# Reading a nanobody interface on GADD45β

The nanobody in this study covered a largely helical patch of growth arrest and DNA damage inducible beta (GADD45β), where two helices and a neighbouring loop offer a mix of hydrophobic and polar side chains. All structures and binding effects described here came from computation, and none was measured in the laboratory.

Target sequence: MTLEELVACDNAAQKMQTVSAAVEELLVAAQRQDRLTVGVYESAKLMNVDPDCVVLCLLAIDEEEEDDIALQIHFTLIQSFCCDNDINIVRVSGMQRLAQLLGEPAETQGTTEARDLHCLLVTNPHTDAWKSHSLVEVASYCEESRGNNQWVPYISLQER

Starting nanobody, 121 residues: QVQLQESGGGLVQAGGSLRLSCTYSGQTSDISDLGWFRQAPGKERETVATIIIVFGYIQYADAVKGRFTISRDNAKDTVYLEMNSLKPEDTAVYYCASWDGRYFSSTPSNWGQGTQVTVSS

Structure prediction before any mutation:
Amino acid sequence: MTLEELVACDNAAQKMQTVSAAVEELLVAAQRQDRLTVGVYESAKLMNVDPDCVVLCLLAIDEEEEDDIALQIHFTLIQSFCCDNDINIVRVSGMQRLAQLLGEPAETQGTTEARDLHCLLVTNPHTDAWKSHSLVEVASYCEESRGNNQWVPYISLQER
Amino acid sequence: QVQLQESGGGLVQAGGSLRLSCTYSGQTSDISDLGWFRQAPGKERETVATIIIVFGYIQYADAVKGRFTISRDNAKDTVYLEMNSLKPEDTAVYYCASWDGRYFSSTPSNWGQGTQVTVSS
């Protein structure tokens, strides 16, 4: 392994760690501030009605689900919509971590239905650009990835 | 709960045309997708055509492309299957189906009772 290969490997791992932390912080903050839409269906509805309020789209999938044809079709349609509307979009793995971050199902007694976490929208519905350092970091990652011809960059959320 | 009712089946000669209708009722705001399926005697049920409502995205089985058209009339809560250039191989029970948008699933959550289409040679 050359020195150049070793340095490139370190830089990629550090960049992934930084953007992963930014995504986690962003999602927690967005949910707390009622700026998070959860679910493939709910996200598609919002994008069709008010796409201008969407500032980031996350498509979440682990390797075990990549052969689900229906899910892949829905992801393709959402990606196309985001591209047409200049919405930053990322693909995320780590569904268990994502569930942990967004937490707890409603504490309703007797319900066992899990939320659909395959698609999440971060929104800013009304005012000045929402001042979020984490959003800026994720947006910068998306811009850099497009410069490298990766239109939907990948982010890994890892269990600790 | 969503209820689905098909109509429009019948006997038709090869080369003919038929229009199937499916009226949906109940909690229709939960419907994310609609589709037509068919099951010929001795065969497994197969997809004919589907529509993802929010995107207007339509897919057809290869066997029916160019001959069948799915469409929807939202004012009447009805989805249609226009079947042209019918062949004996199109003989089957045709089912209307819907997906529940509250849950992501690759299989429909609601089915109609089916309508028989018979194409004679």

Residues are numbered sequentially along each chain, without an antibody numbering scheme. At the start, the binder's CDR1 lay against target Y41. Its CDR2 spanned both helices, from target A44 and K45 across to I73, H74, L77, I78 and F81. In CDR3, binder F104 rested on target V40, A70, L71 and H74, while binder Y103 hydrogen-bonded to target E113. Each variant was built on the best design so far and compared with it.

## CDR2 across the two helices

The first mutation, Y57->I, replaced a binder tyrosine that lay against target I73 and L77. The variant ranked lower, and its position on the target could not be modelled reliably. Isoleucine is hydrophobic, but being short and branched near the backbone, it may have been unable to reach as the tyrosine did.

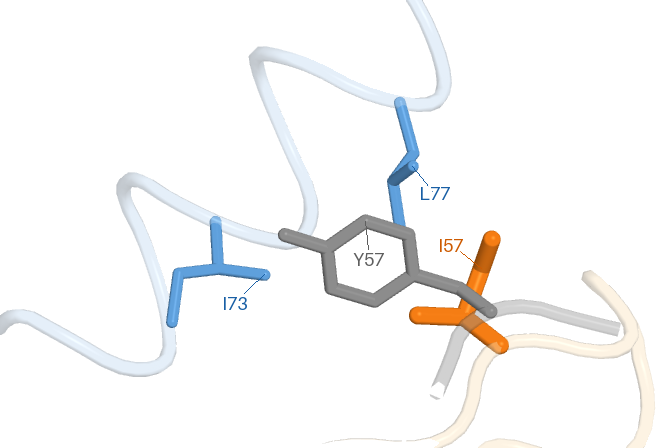
Y57->I beside target I73 and L77, with the old side chain in gray, the new one in orange and target residues in blue. These views use one predicted model apiece and draw its polar contacts as dashes; the text follows the consensus of the predictions, so the two can differ.

Y57->E put a charged side chain in place of the same ring over target I73 and L77. Predicted binding was essentially unchanged, so the tyrosine stayed. The glutamate still touched L77, though not I73, and binder Y103 lost its hydrogen bond to target E113. The position evidently did not demand a ring, and reach or shape may have mattered more than hydrophobicity.

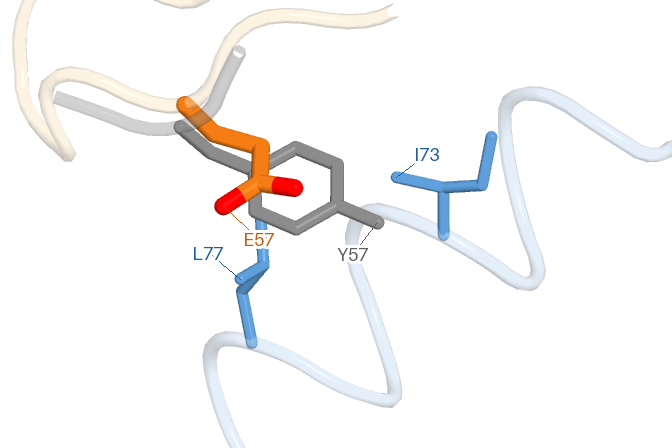
Y57->E with target I73 and L77.

The next variant combined F55->V and Y103->Q. Binder F55 had contacted target A44, L77, I78 and F81, and Y103 had engaged target E113. Together the mutations were predicted to weaken binding greatly, and no dependable complex emerged. Valine probably covered too little of the hydrophobic patch, but two aromatic rings went at once, so neither loss could be blamed alone.

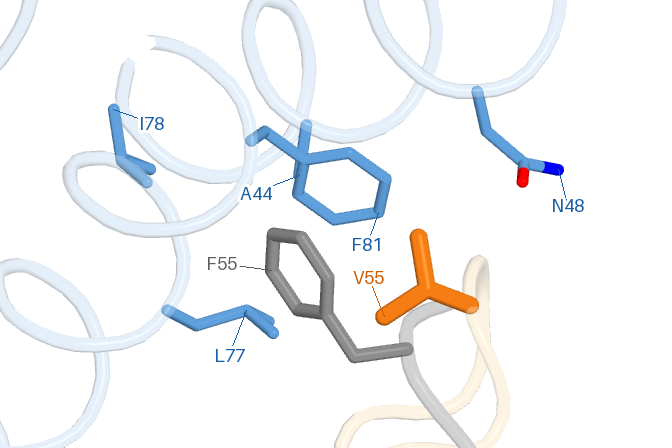
F55->V among target A44, N48, L77, I78 and F81.

I52->H changed the binder residue resting on target H74. This variant ranked far lower, again without a trustworthy pose. A plausible reading was that the site suited a compact nonpolar side chain and could not accommodate a polar ring. The starting design remained in place.

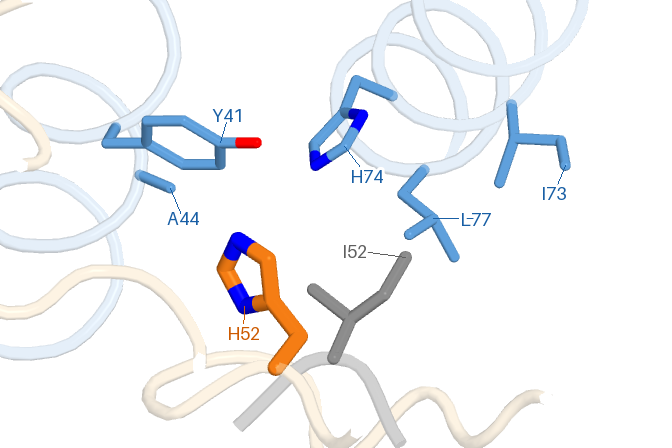
I52->H amid target Y41, A44, I73, H74 and L77.

## CDR1 beside target Y41

S32->K and D33->E were introduced together. Binder S32 had leaned on target Y41, while D33 only grazed target H74. The pair was predicted to improve binding and became the best design so far. K32 kept the contact with Y41, and E33 lay against that ring while hydrogen-bonding to both Y41 and H74. Binder Y103 lost its contacts with target E113. Glutamate's extra methylene probably brought the carboxylate within reach of both partners, although neither mutation was tested alone.

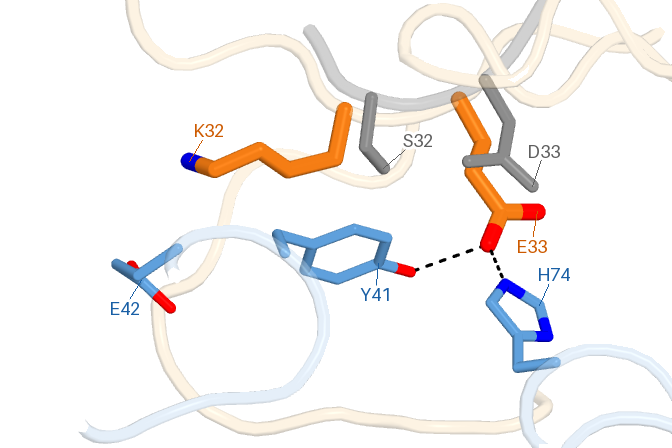
S32->K and D33->E near target Y41, E42 and H74.

K32->Q then altered the binder lysine lying on target Y41. The design ranked far higher, and the glutamine was carried forward. Q32 stayed against Y41 and added a hydrogen bond to target K45, while binder V54 gained contact with target N48. A neutral amide can accept a hydrogen bond from lysine, so the mutation likely replaced a repulsion between positive charges with an attraction.

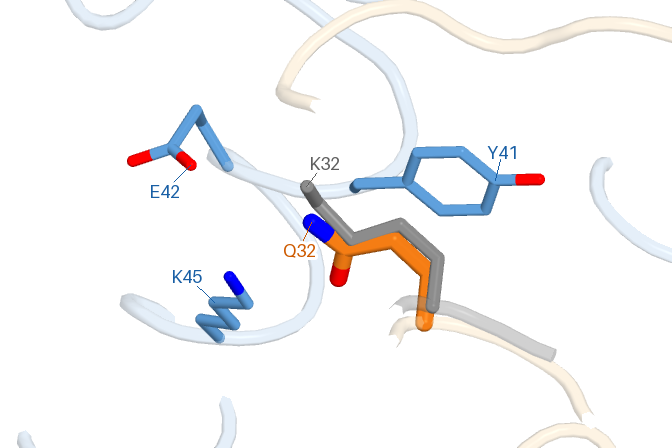
K32->Q near target Y41, E42 and K45.

## CDR3 and its surroundings

Binder S106 only brushed target D68 and A70, and S106->T added a methyl group there. The mutation was predicted to impair binding severely. Threonine made the same faint contacts, but the hydrogen bond from binder Q32 to target K45 disappeared. The local contacts did not explain so large an effect.

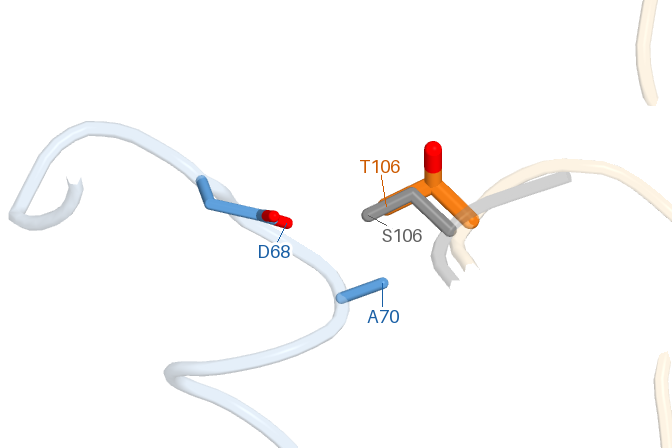
S106->T beside target D68 and A70.

G101->R placed a long, charged side chain where a binder glycine had scarcely met target Y41. The result ranked far lower. Arginine gained no firmer contact, and two hydrogen bonds were lost: binder Q32 to target K45, and one that the backbone of binder F104 had by then formed with target D116. Glycine allows backbone conformations that other residues resist, so it may have been shaping the loop.

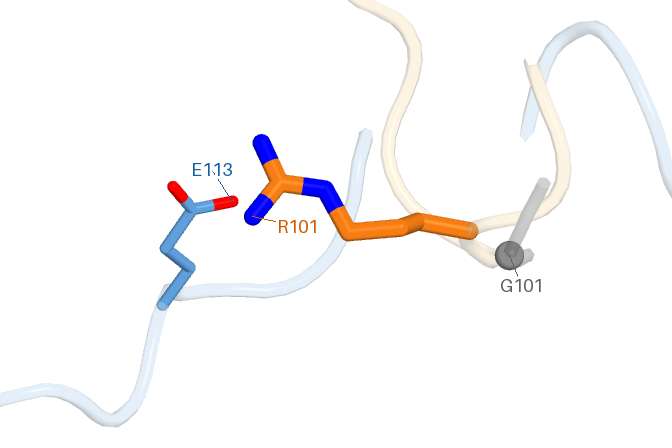
G101->R with target E113.

S106->Y tried a much larger residue at the serine skirting target D68 and A70. It was predicted to weaken binding sharply. The tyrosine did settle against A70, but the same two hydrogen bonds, to target K45 and D116, were lost. Since both threonine and tyrosine fared badly, extra bulk here may have shifted the loop or the whole binder.

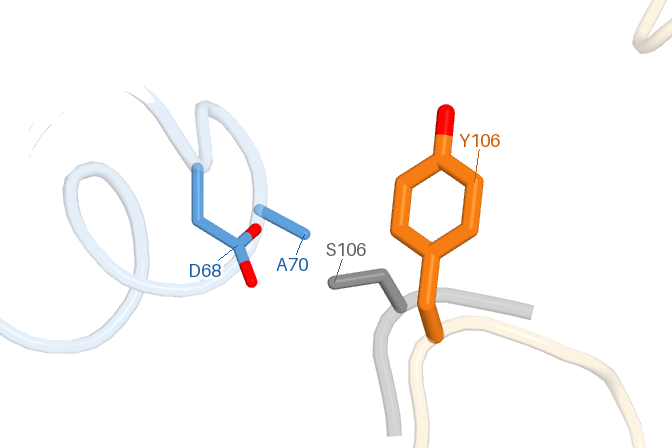
S106->Y beside target D68 and A70.

Another variant paired I52->S with F104->Y. Binder I52 sat on target H74, and F104 contacted target V40, Y41, A70, L71 and H74, besides its backbone bond to D116. The pair ranked far lower and left the binding pose uncertain. Serine removed nonpolar surface, and tyrosine added a hydroxyl to a closely surrounded ring. Either could have been costly, and their effects could not be separated.

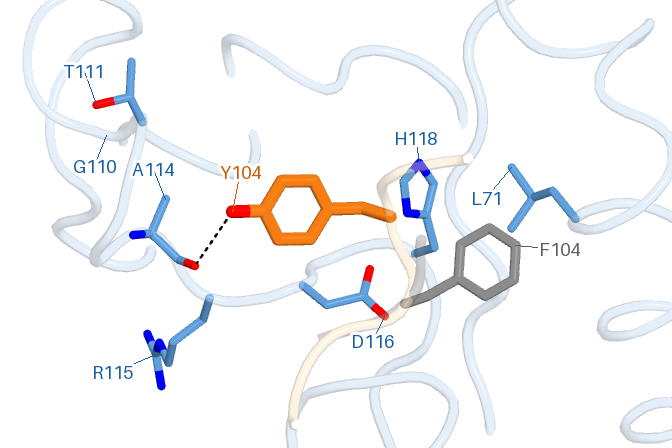
F104->Y with target L71, G110, T111, A114, R115, D116 and H118.

Y103->E and F104->M replaced both neighbouring rings of CDR3. In the best design so far, Y103 lay along the target loop from E113 to D116, and F104 held the contacts just described. A large impairment of binding was predicted. M104 touched the same five helical residues but lacked the backbone bond to D116, and E103 touched only D116. Binder F55 picked up target F81, while Q32 lost its bond to target K45. Putting an acid beside an aspartate may have hurt, as may exchanging a rigid ring for a flexible chain.

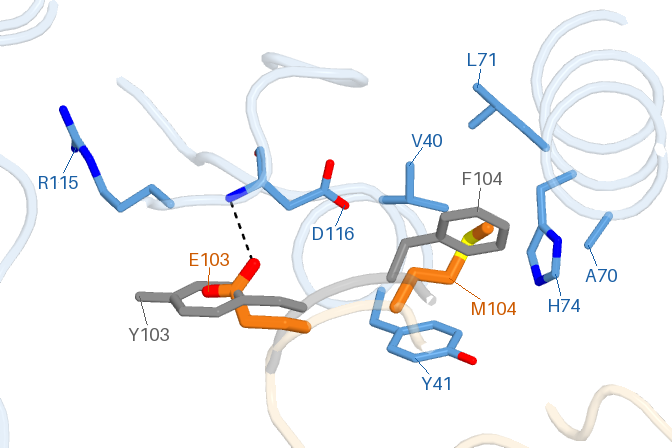
Y103->E and F104->M with target V40, Y41, A70, L71, H74, R115 and D116.

## The CDR2 side of the interface

Q59->E charged a binder residue that had only fleeting contact with target I73. The ranking stayed about level, and the mutation was not kept. Glutamate made no persistent contact with the target, consistent with a peripheral position that contributed little.

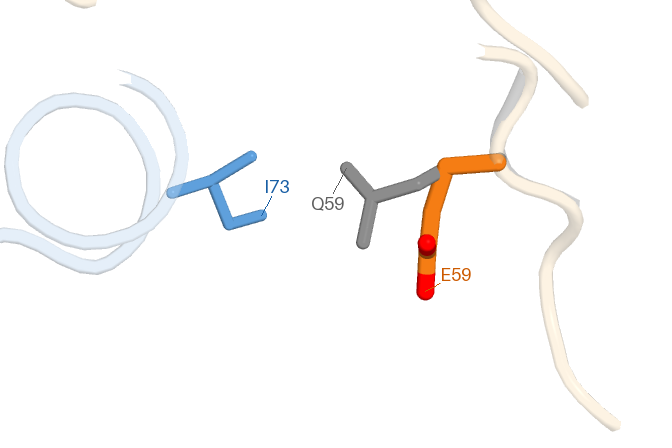
Q59->E near target I73.

Y57->M came with S105->M. Binder Y57 had covered target I73 and L77, whereas S105 hardly touched target Y41. This combination ranked far lower. M57 retained only L77, and M105 found no lasting partner. Elsewhere, binder F55 reached target F81 and Q59 reached target I73, while V54 lost target N48. Glutamate at position 57 had also given up I73 without penalty, so that loss alone was an unlikely explanation. The change at 105 may have contributed, but it was not isolated.

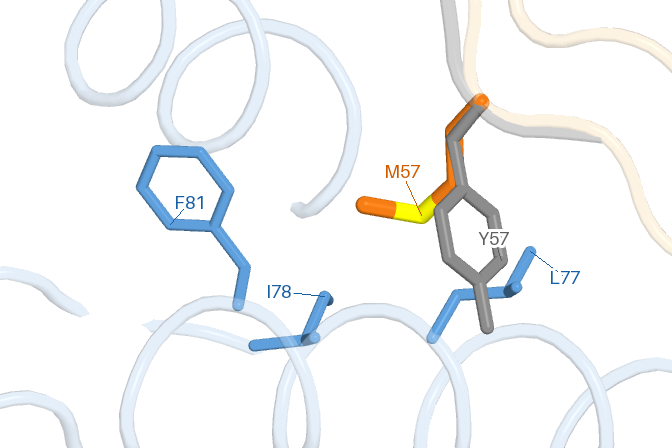
Y57->M with target L77, I78 and F81, with the old binder laid onto the new pose.

F55->D exchanged the binder ring lying on target A44, L77 and I78 for a small acid. It was predicted to weaken binding drastically, and no convincing pose was found. Burying a carboxylate on this hydrophobic patch would probably have stripped away its water without supplying a polar partner.

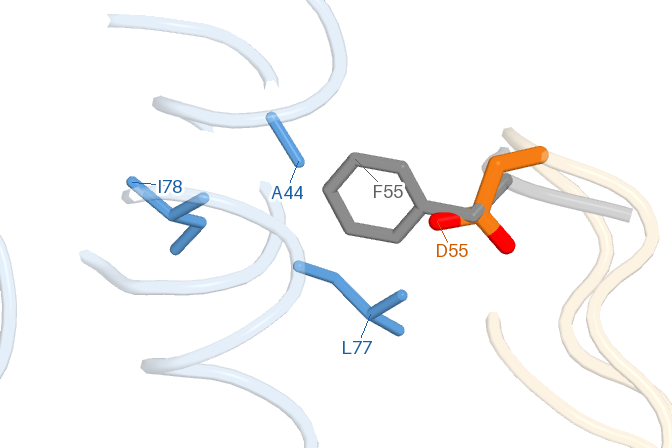
F55->D with target A44, L77 and I78, with the variant laid onto the earlier design's pose.

F55->W enlarged the same ring over target A44, L77 and I78. This was predicted to strengthen binding, and the tryptophan was kept. W55 held those contacts and extended to target M47, N48 and F81, although binder F104 lost its backbone bond to target D116. The broader indole probably covered more of the surface between the helices, which also fitted the poor showing of the valine and aspartate variants.

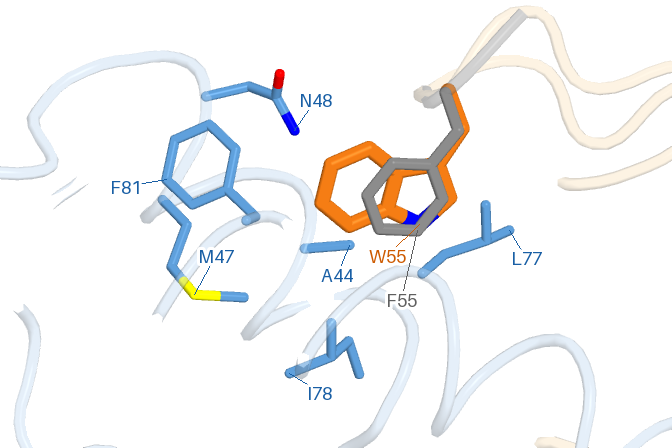
F55->W among target A44, M47, N48, L77, I78 and F81.

## What the predictions favored

The best design overall carried S32->Q, D33->E and F55->W. It ranked far higher than the start, and its interface was predicted with confidence.

Final nanobody: QVQLQESGGGLVQAGGSLRLSCTYSGQTSDIQELGWFRQAPGKERETVATIIIVWGYIQYADAVKGRFTISRDNAKDTVYLEMNSLKPEDTAVYYCASWDGRYFSSTPSNWGQGTQVTVSS

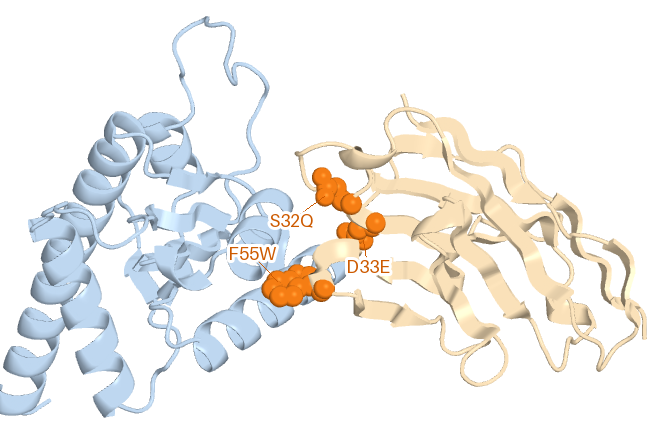
The final complex, with the target in pale blue, the binder in pale orange and side chains that differ from the start as orange spheres.

The predictions favored a large aromatic residue at binder position 55, covering the mostly hydrophobic target patch around A44, M47, L77, I78 and F81. Beside target Y41 they favored polar side chains with enough reach: a neutral amide at binder 32 to meet target K45, and glutamate at binder 33 to bridge target Y41 and H74.

Binder I52 supplied nonpolar contact with target H74, F104 sat between the helices, and Y103 lay on target A114 and R115. Every variant altering these three ranked far lower, though only I52 was changed alone. Binder V54 on target A44, K45 and N48, and a salt bridge from binder R102 to target E42, completed the modelled interface but went untested. Positions 57 and 59 tolerated glutamate without gaining from it.

The predictions argued against a small acid at binder 55, histidine at 52, isoleucine at 57 and a positive charge facing target K45. They also favored keeping binder G101 and S106 small, even though both had little contact with the target.